The target is holo-[acyl-carrier-protein] synthase from Bacillales.

Target sequence: MIIGTGIDITELERIEKMVQRQSAFVTRILTKNERERYEKLSSRRKVEFLAGRFAVKEAYSKALGTGIGKDFSFQDIEIMNDERGKPYIVTKQPLDASVHVSISHSAHYAIAQVIIERLSS

Starting nanobody, numbered sequentially along the chain: ELQLVESGGGLVQAGGSLTVSCAASGRTFGAYFMGWSRQAPGKERELVAGIFALGILKYADTVKGRFTISRDNAKNTLYLQMNSLKPEDTAMYYCAALFWVSESKLTDYWGQGTQVTVSG

Co-folded model of the target and the binder:
């Protein structure tokens, strides 16, 4: 049973400018593990990666119905990739539910969708 | 070939209203996402409002409650109704459409923009 959905879109240029304007922006959005991956990327891919992670975290908060950036921290949500490269979410407060993540890019945008599905018993 | 043509920009006094339009031509199916971005002089382009396929809406916090995005599928036209306009809404307004290319890749198309100037 689907119990929540969220979708978000983020401009790559906006992310790039925020990195330039705020020295702490990356550390505010990305967890330590995510930053380790981020730092290994080329400049272009850094922007795509950061925008994608930002969009996923926003989409996840929408799917939960809580909101992020005011009361809920970006550090509470971490996106990892499995052996096939498929993104998944790790949180400090795991749900009794399956969480599905999709990330897509265009030349100017990152788009993320999150679906929260509760298993029936 | 998809073409996006914006219209409806102009000069308006603060507190006033204006509707901008984006006519799409050259394709017969709907985009995955269509939206409005704006760019003021010396600033980066900012997504203002958008519609995903299935009808999910996105608004920037700075325009929520004042701006309304809508789409007329029969006319293949995207609208942005802007109410309670402020001088800081002054910008070139661009229409964009995103179409799937492959499983995780989209192509974006942009119009040339329409200028909105809010005085007072």
């Amino acid at each position: 049973m689907i119990i929540g959905t969220g979708i978000d879109i983020t401009e790559l240029e906006r992310i790039e400018k925020m990195v330039q304007r705020q020295s702490a922006f990356v550390t505010r959005i990305l967890t330590k593990n995510e930053r380790e991956r981020y730092e290994k990327l080329s400049s272009r891919r850094k922007v795509e990666f950061l925008a994608g992670r930002f969009a996923v975290k926003e989409a996840y908060s929408k799917a939960l119905g809580t909101g992020i950036g005011k009361d809920f921290s970006f550090q509470d949500i971490e996106i990892m990739n499995d052996e096939r490269g498929k993104p998944y979410i790790v949180t400090k407060q795991p749900l009794d539910a399956s969480v599905h993540v999709s990330i897509s890019h265009s030349a100017h945008y990152a788009i993320a969708q999150v679906i929260i599905e509760r298993l029936s018993s | 070939e998809l073409q996006l043509v914006e219209s409806g920009g102009g000069l308006v006094q603060a507190g006033g209203s204006l509707t901008v339009s984006c006519a799409a031509s050259g394709r017969t199916f709907g985009a995955y996402f269509m939206g409005w971005s704006r760019q003021a002089p010396g600033k980066e382009r900012e997504l203002v409002a958008g519609i995903f396929a299935l009808g999910i809406l996105k608004y920037a916090d700075t325009v929520k409650g004042r701006f309304t995005i809508s789409r007329d599928n029969a006319k293949n036209t995207l609208y942005l109704q802007m109410n309670s306009l402020k001088p800081e809404d002054t910008a070139m307004y661009y229409c964009a459409a995103l179409f799937w290319v492959s499983e995780s890749k989209l192509t974006d198309y942009w119009g040339q923009g329409t200028q909105v100037t809010v005085s007072g």

All structures and binding effects described here are computed predictions, not experimental measurements.

## Variant 1: Two changes in CDR3

With p.Ser104Asp and p.Asp108Glu, predicted binding is stronger. Binder Asp108 already hydrogen-bonds to Ser106 and His108 in a target loop. Glutamate, one methylene longer, keeps those bonds, reaches the backbone of target Ala107 and His108, and rests against target Tyr109. Binder residue 104 meanwhile trades its backbone bond with target His105 for one to target Ser104.

Glutamate's reach is a plausible explanation, though neither replacement is tested alone. Both enter the baseline, the best design so far.

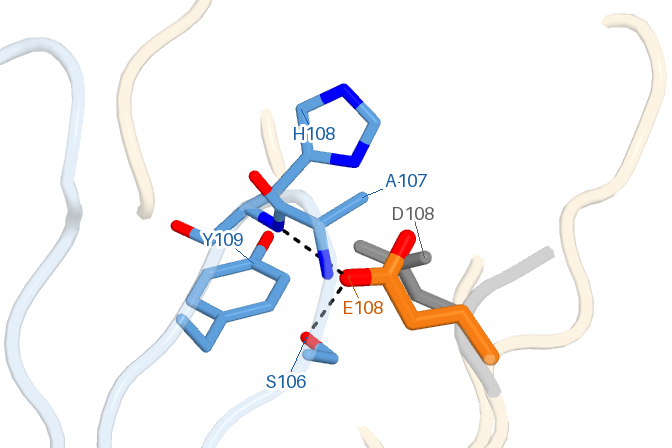
The p.Asp108Glu replacement, with the old side chain gray, the new one orange, and target Ser106, Ala107, His108 and Tyr109 blue. These views use one predicted model apiece and draw its polar contacts as dashes; a bond that most other predictions lack is treated as absent in the text.

## Variant 2: Smaller side chains

Combining p.Tyr32Val in CDR1 with p.Asp104Gly in CDR3 is predicted to be beneficial. Binder Gly104 restores the main-chain hydrogen bond with target His105. Binder Val32 gives up tyrosine's bond to target Gln113 and only grazes target Ile111, while binder Phe52 gains contact with target Asp8. The gains may outweigh the losses, but the credit cannot be divided. Both replacements carry forward.

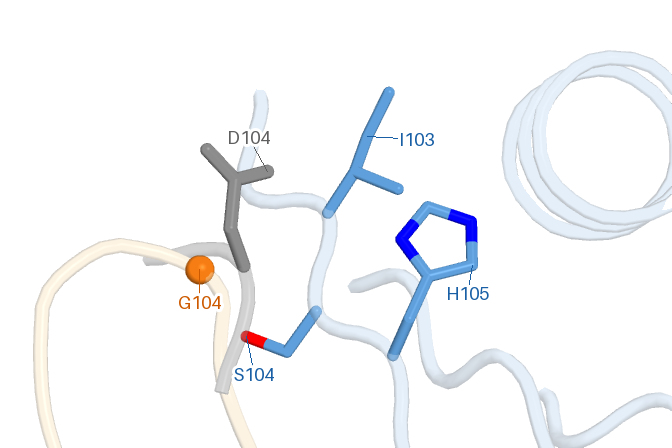
The p.Asp104Gly replacement beside target Ile103, Ser104 and His105.

## Variant 3: Positions 54, 100 and 104

Predicted affinity rises with p.Leu54Asn in CDR2 plus p.Trp100Ala and p.Gly104Asp in CDR3. Binder Asn54 brushes target Ile7 and Gln113, where leucine made no lasting contact. Alanine at binder position 100 removes a bulky ring that was only skimming target Ser102 and Ser104. Binder Asp104 now keeps the main-chain bond to target His105, and framework Leu47 regains contact with target Ile9.

These small shifts do not clearly explain the improvement. All three replacements join the baseline.

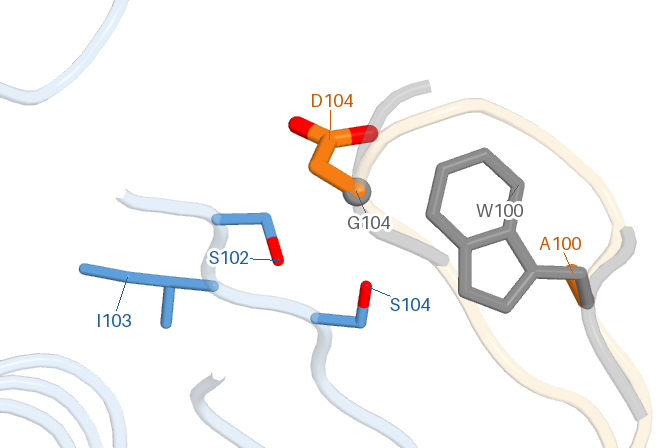
The p.Gly104Asp and p.Trp100Ala replacements near target Ser102, Ile103 and Ser104.

## Variant 4: Positions 52, 104 and 108

After p.Phe52Tyr in CDR2, with p.Asp104Ile and p.Glu108Asp in CDR3, the modelled interaction gets much weaker. The shorter binder Asp108 loses the backbone bonds to target Ala107 and His108, along with contact with target Tyr109. Binder Tyr52 gains a bond to the backbone of target Ile9 but leaves target Ile111, and binder Ile104 keeps its main-chain bond.

This fits a need for reach at binder position 108, although the other replacements may contribute. The baseline stays.

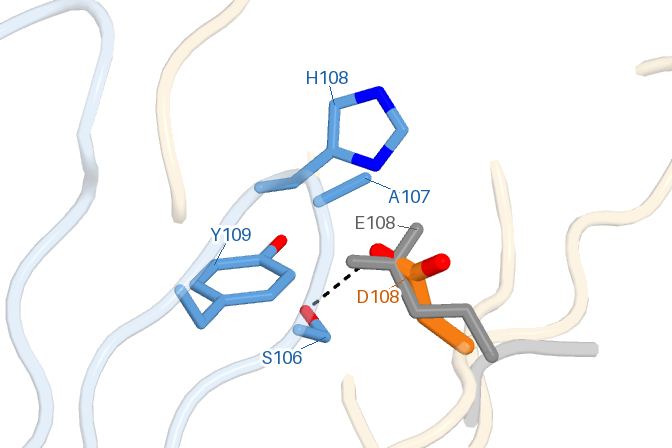
The p.Glu108Asp replacement with target Ser106, Ala107, His108 and Tyr109.

## Variant 5: Moving bulk within CDR2

The pair p.Ala53Ile and p.Ile56Ala is predicted to be neutral. Binder residue 53 makes no stable target contact in either form. Binder Ala56 loses most of isoleucine's contact with target Ile7, while binder Val32 settles against target Ile111. The lost contact may be minor or compensated. Neither replacement is kept.

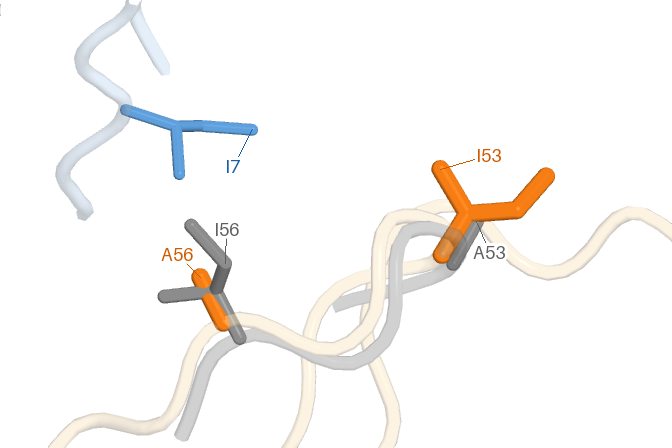
The p.Ile56Ala and p.Ala53Ile replacements with target Ile7.

## Variant 6: Glycine and histidine

With p.Phe52Gly in CDR2 and p.Leu106His in CDR3, predicted affinity falls sharply. The nanobody cannot be placed reliably on the target, so only the old contacts offer clues. Binder Phe52 covers target Ile7, Asp8, Ile9 and Ile111, while binder Leu106 lies against target Ser104, His105, Ser106 and Ile111.

Removing one side chain and making the other polar probably disrupts a shared hydrophobic patch. The baseline is unchanged.

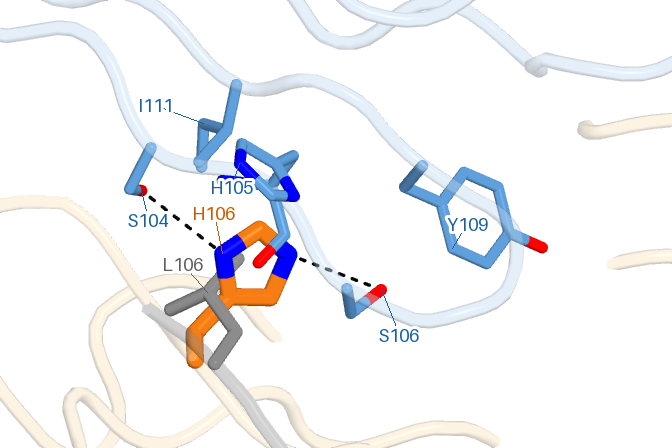
The p.Leu106His replacement with target Ser104, His105, Ser106, Tyr109 and Ile111.

## Variant 7: Exchanging hydrophobic shapes

Together, p.Phe33Leu in CDR1 and p.Leu98Ile in CDR3 are predicted to be deleterious. Binder Leu33 still meets target Ile9, and binder Ile98 keeps target Tyr109 while adding Ile111. Binder Glu108, however, loses its packing against target Ala107.

The contacts alone explain little. Losing a flat ring, or moving a branch nearer the backbone, may worsen the fit. Both replacements are dropped.

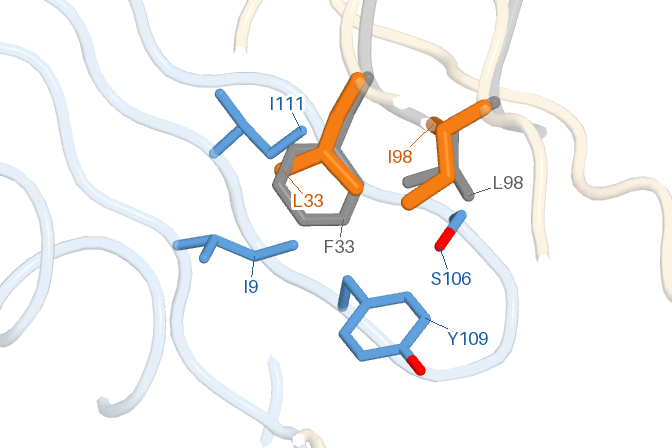
The p.Leu98Ile and p.Phe33Leu replacements among target Ile9, Ser106, Tyr109 and Ile111.

## Variant 8: Positions 52, 58 and 106

Here p.Phe52Met and p.Lys58Arg in CDR2 accompany p.Leu106Ile in CDR3, and predicted binding is far weaker. Binder Met52 retains target Ile7 and Ile9 but loses Asp8 and Ile111. Binder Arg58 preserves the salt bridge to target Asp8, exchanging packing against target Ile9 for a bond to its backbone. Binder Ile106 keeps leucine's partners.

Binder Leu47 and Ile56 also lose contact with target Ile9 and Ile7, respectively, so thinner hydrophobic coverage is a likely cause. The baseline holds.

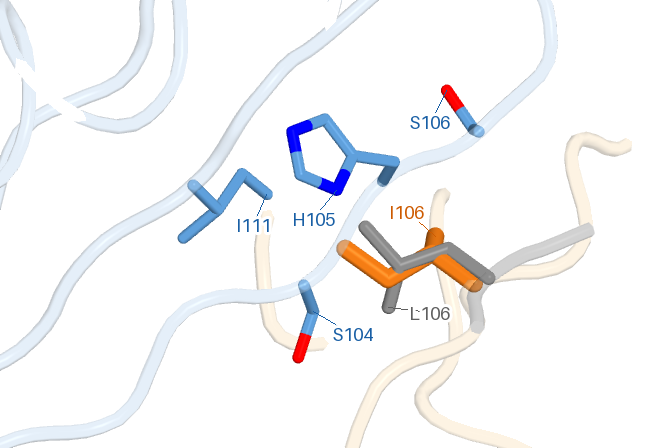
The p.Leu106Ile replacement against target Ser104, His105, Ser106 and Ile111.

## Variant 9: An amide and a proline

Introducing p.Asp104Asn and p.Thr107Pro into CDR3 makes the modelled interaction weaker. Binder Asn104 keeps the main-chain bond to target His105, and binder residue 107 has no persistent contact before or after. New contacts appear, including a salt bridge from binder Lys105 to target Glu48, but binder Phe52 loses target Ile111 and binder Leu47 loses target Ile9.

Proline restricts the backbone and might shift the loop, though the cause is uncertain. Neither replacement carries forward.

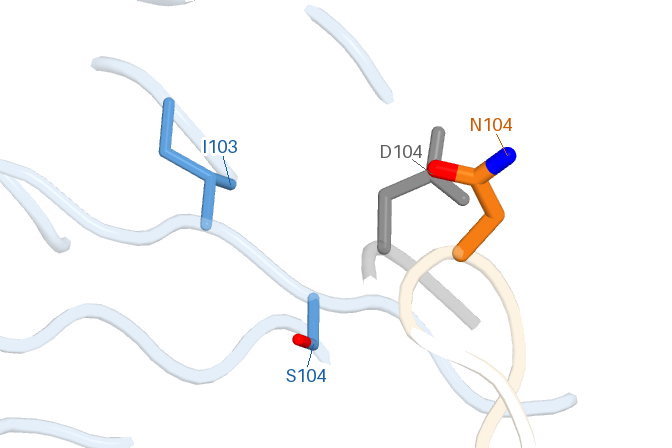
The p.Asp104Asn replacement near target Ile103 and Ser104.

## Variant 10: Tryptophan and serine

The CDR3 replacements p.Asp104Trp and p.Glu108Ser are predicted to be strongly deleterious. Binder Trp104 maintains the backbone pairing with target His105 and adds contact with target Gly85. Binder Ser108 loses glutamate's whole network with target residues 106 to 109.

Serine is probably too short to reach that loop, although a cost from the bulky tryptophan cannot be excluded. The baseline stays.

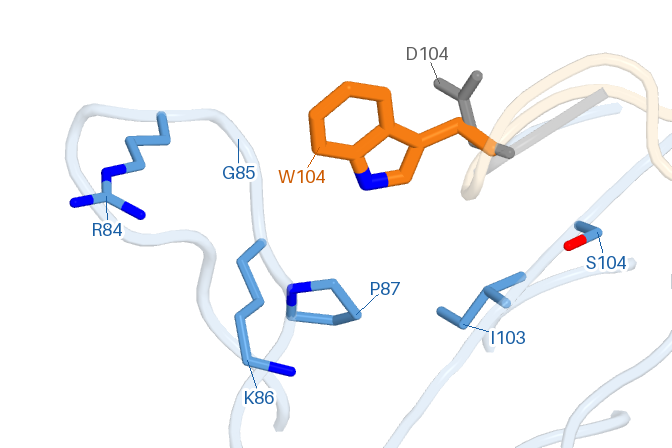
The p.Asp104Trp replacement with target Arg84, Gly85, Lys86, Pro87, Ile103 and Ser104.

## Variant 11: Positions 33, 104 and 106

When p.Phe33Trp in CDR1 joins p.Asp104Ser and p.Leu106Glu in CDR3, predicted affinity falls steeply. No dependable arrangement of the complex emerges, so the new contacts are unknown. Glutamate would put a charge where binder Leu106 meets the nonpolar target Ile111, and tryptophan might crowd the spot where binder Phe33 meets target Ile9. Either could contribute, and none of the replacements is kept.

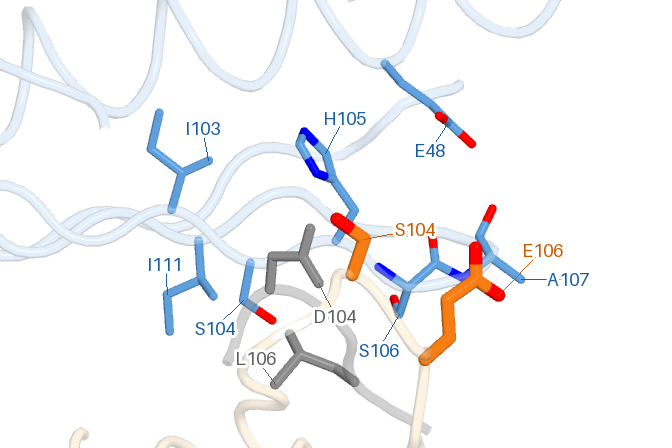
The p.Leu106Glu and p.Asp104Ser replacements with target residues including Ser104, His105, Ser106 and Ile111.

## Variant 12: Serine and asparagines

With p.Phe29Ser in CDR1 and p.Ser102Asn and p.Asp104Asn in CDR3, predicted binding is about the same. Binder residues 29 and 102 have no sustained target contact either way, and binder Asn104 preserves the main-chain bond to target His105.

The charge at binder position 104 thus seems dispensable, which points toward proline as the likelier problem in variant 9. The baseline is retained.

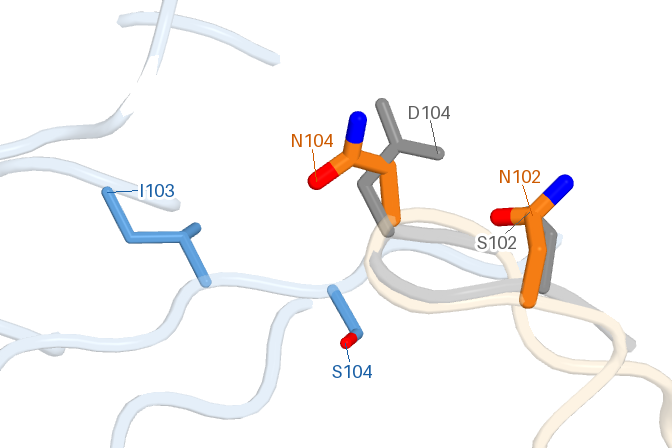
The p.Asp104Asn and p.Ser102Asn replacements near target Ile103 and Ser104.

## Variant 13: A trim and a charge reversal

Pairing p.Ile56Ala in CDR2 with p.Lys105Glu in CDR3 leaves the modelled interaction essentially unchanged. Binder Ala56 again loosens the contact with target Ile7. Binder residue 105 only brushes target Ser104 and His105, whichever charge it carries. Both positions appear peripheral, and neither replacement is adopted.

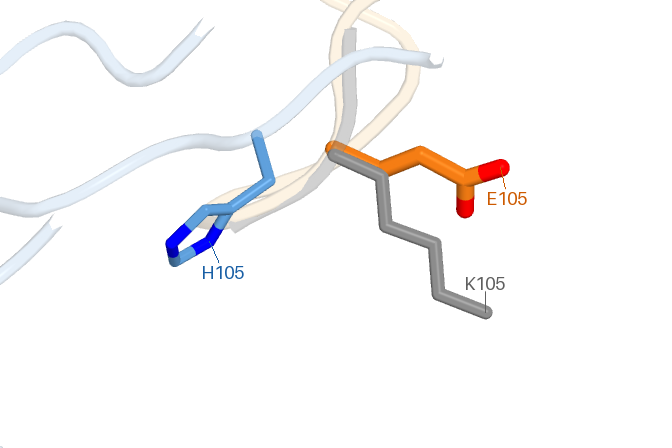
The p.Lys105Glu replacement beside target His105.

## Variant 14: Alanine and serine

With p.Phe52Ala in CDR2 and p.Leu106Ser in CDR3, predicted binding is much weaker. Binder Ala52 reaches only target Ile7. Binder Ser106 keeps the backbone bond to target His105 and adds a hydrogen bond to target Ser104, but leucine's packing is gone.

New polar bonds, including one from binder Lys58 to the backbone of target Ile9, apparently cannot replace the lost nonpolar surface. The baseline stands.

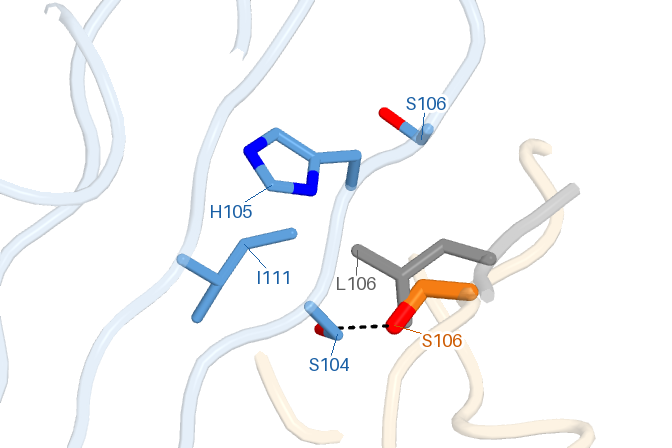
The p.Leu106Ser replacement with target Ser104, His105, Ser106 and Ile111.

## Variant 15: Methionine and tyrosine

After p.Phe33Met in CDR1 and p.Lys105Tyr in CDR3, predicted affinity falls. Binder Met33 still lies against target Ile9, and binder Tyr105 remains at the fringe of target Ser104 and His105, so the contacts do not explain the decline. Variants 7 and 13 suggest, without proving, that the missing phenyl ring at binder position 33 matters more. Neither replacement is kept.

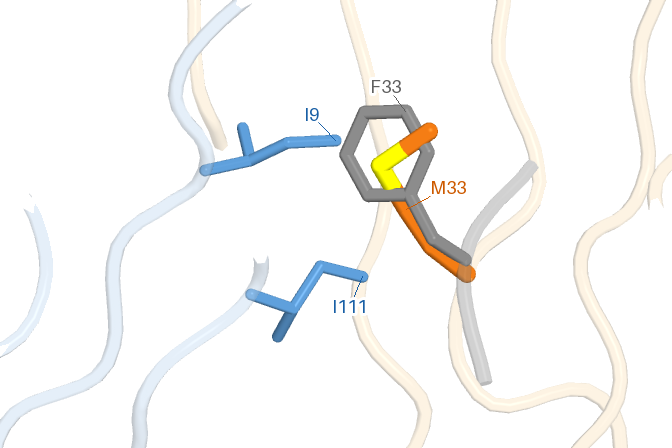
The p.Phe33Met replacement near target Ile9 and Ile111.

## What the predictions favor

The best design is variant 3, with much stronger predicted binding than the starting nanobody and a confidently modelled interface. It carries p.Tyr32Val, p.Leu54Asn, p.Trp100Ala, p.Ser104Asp and p.Asp108Glu.

Final sequence: ELQLVESGGGLVQAGGSLTVSCAASGRTFGAVFMGWSRQAPGKERELVAGIFANGILKYADTVKGRFTISRDNAKNTLYLQMNSLKPEDTAMYYCAALFAVSEDKLTEYWGQGTQVTVSG

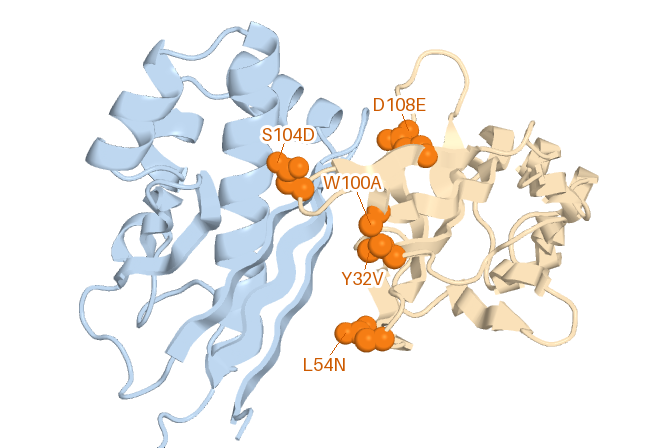
The final complex, with the target pale blue, the binder pale orange and side chains that differ from the start as orange spheres.

Every variant combines replacements, so preferences at single positions are inferences. The predictions favor hydrophobic coverage of target Ile7, Ile9 and Ile111, supplied by phenylalanines at binder positions 33 and 52 and leucine at 106. Around them, binder Leu98 and Trp110 rest against target Tyr109, and binder Lys58 pairs with target Asp8.

They also favor glutamate at binder position 108, long enough to hydrogen-bond to the backbone of target Ala107 and His108. Binder positions 104 and 106 pair with target His105 through the main chain, which leaves some freedom of side chain at 104. Binder positions 29, 53, 56, 102 and 105 also look tolerant.

The changes to avoid in the binder, by these predictions, are shortening Glu108, making Leu106 polar or charged, replacing either phenylalanine at 33 or 52 even with another hydrophobic residue, and probably putting proline at 107.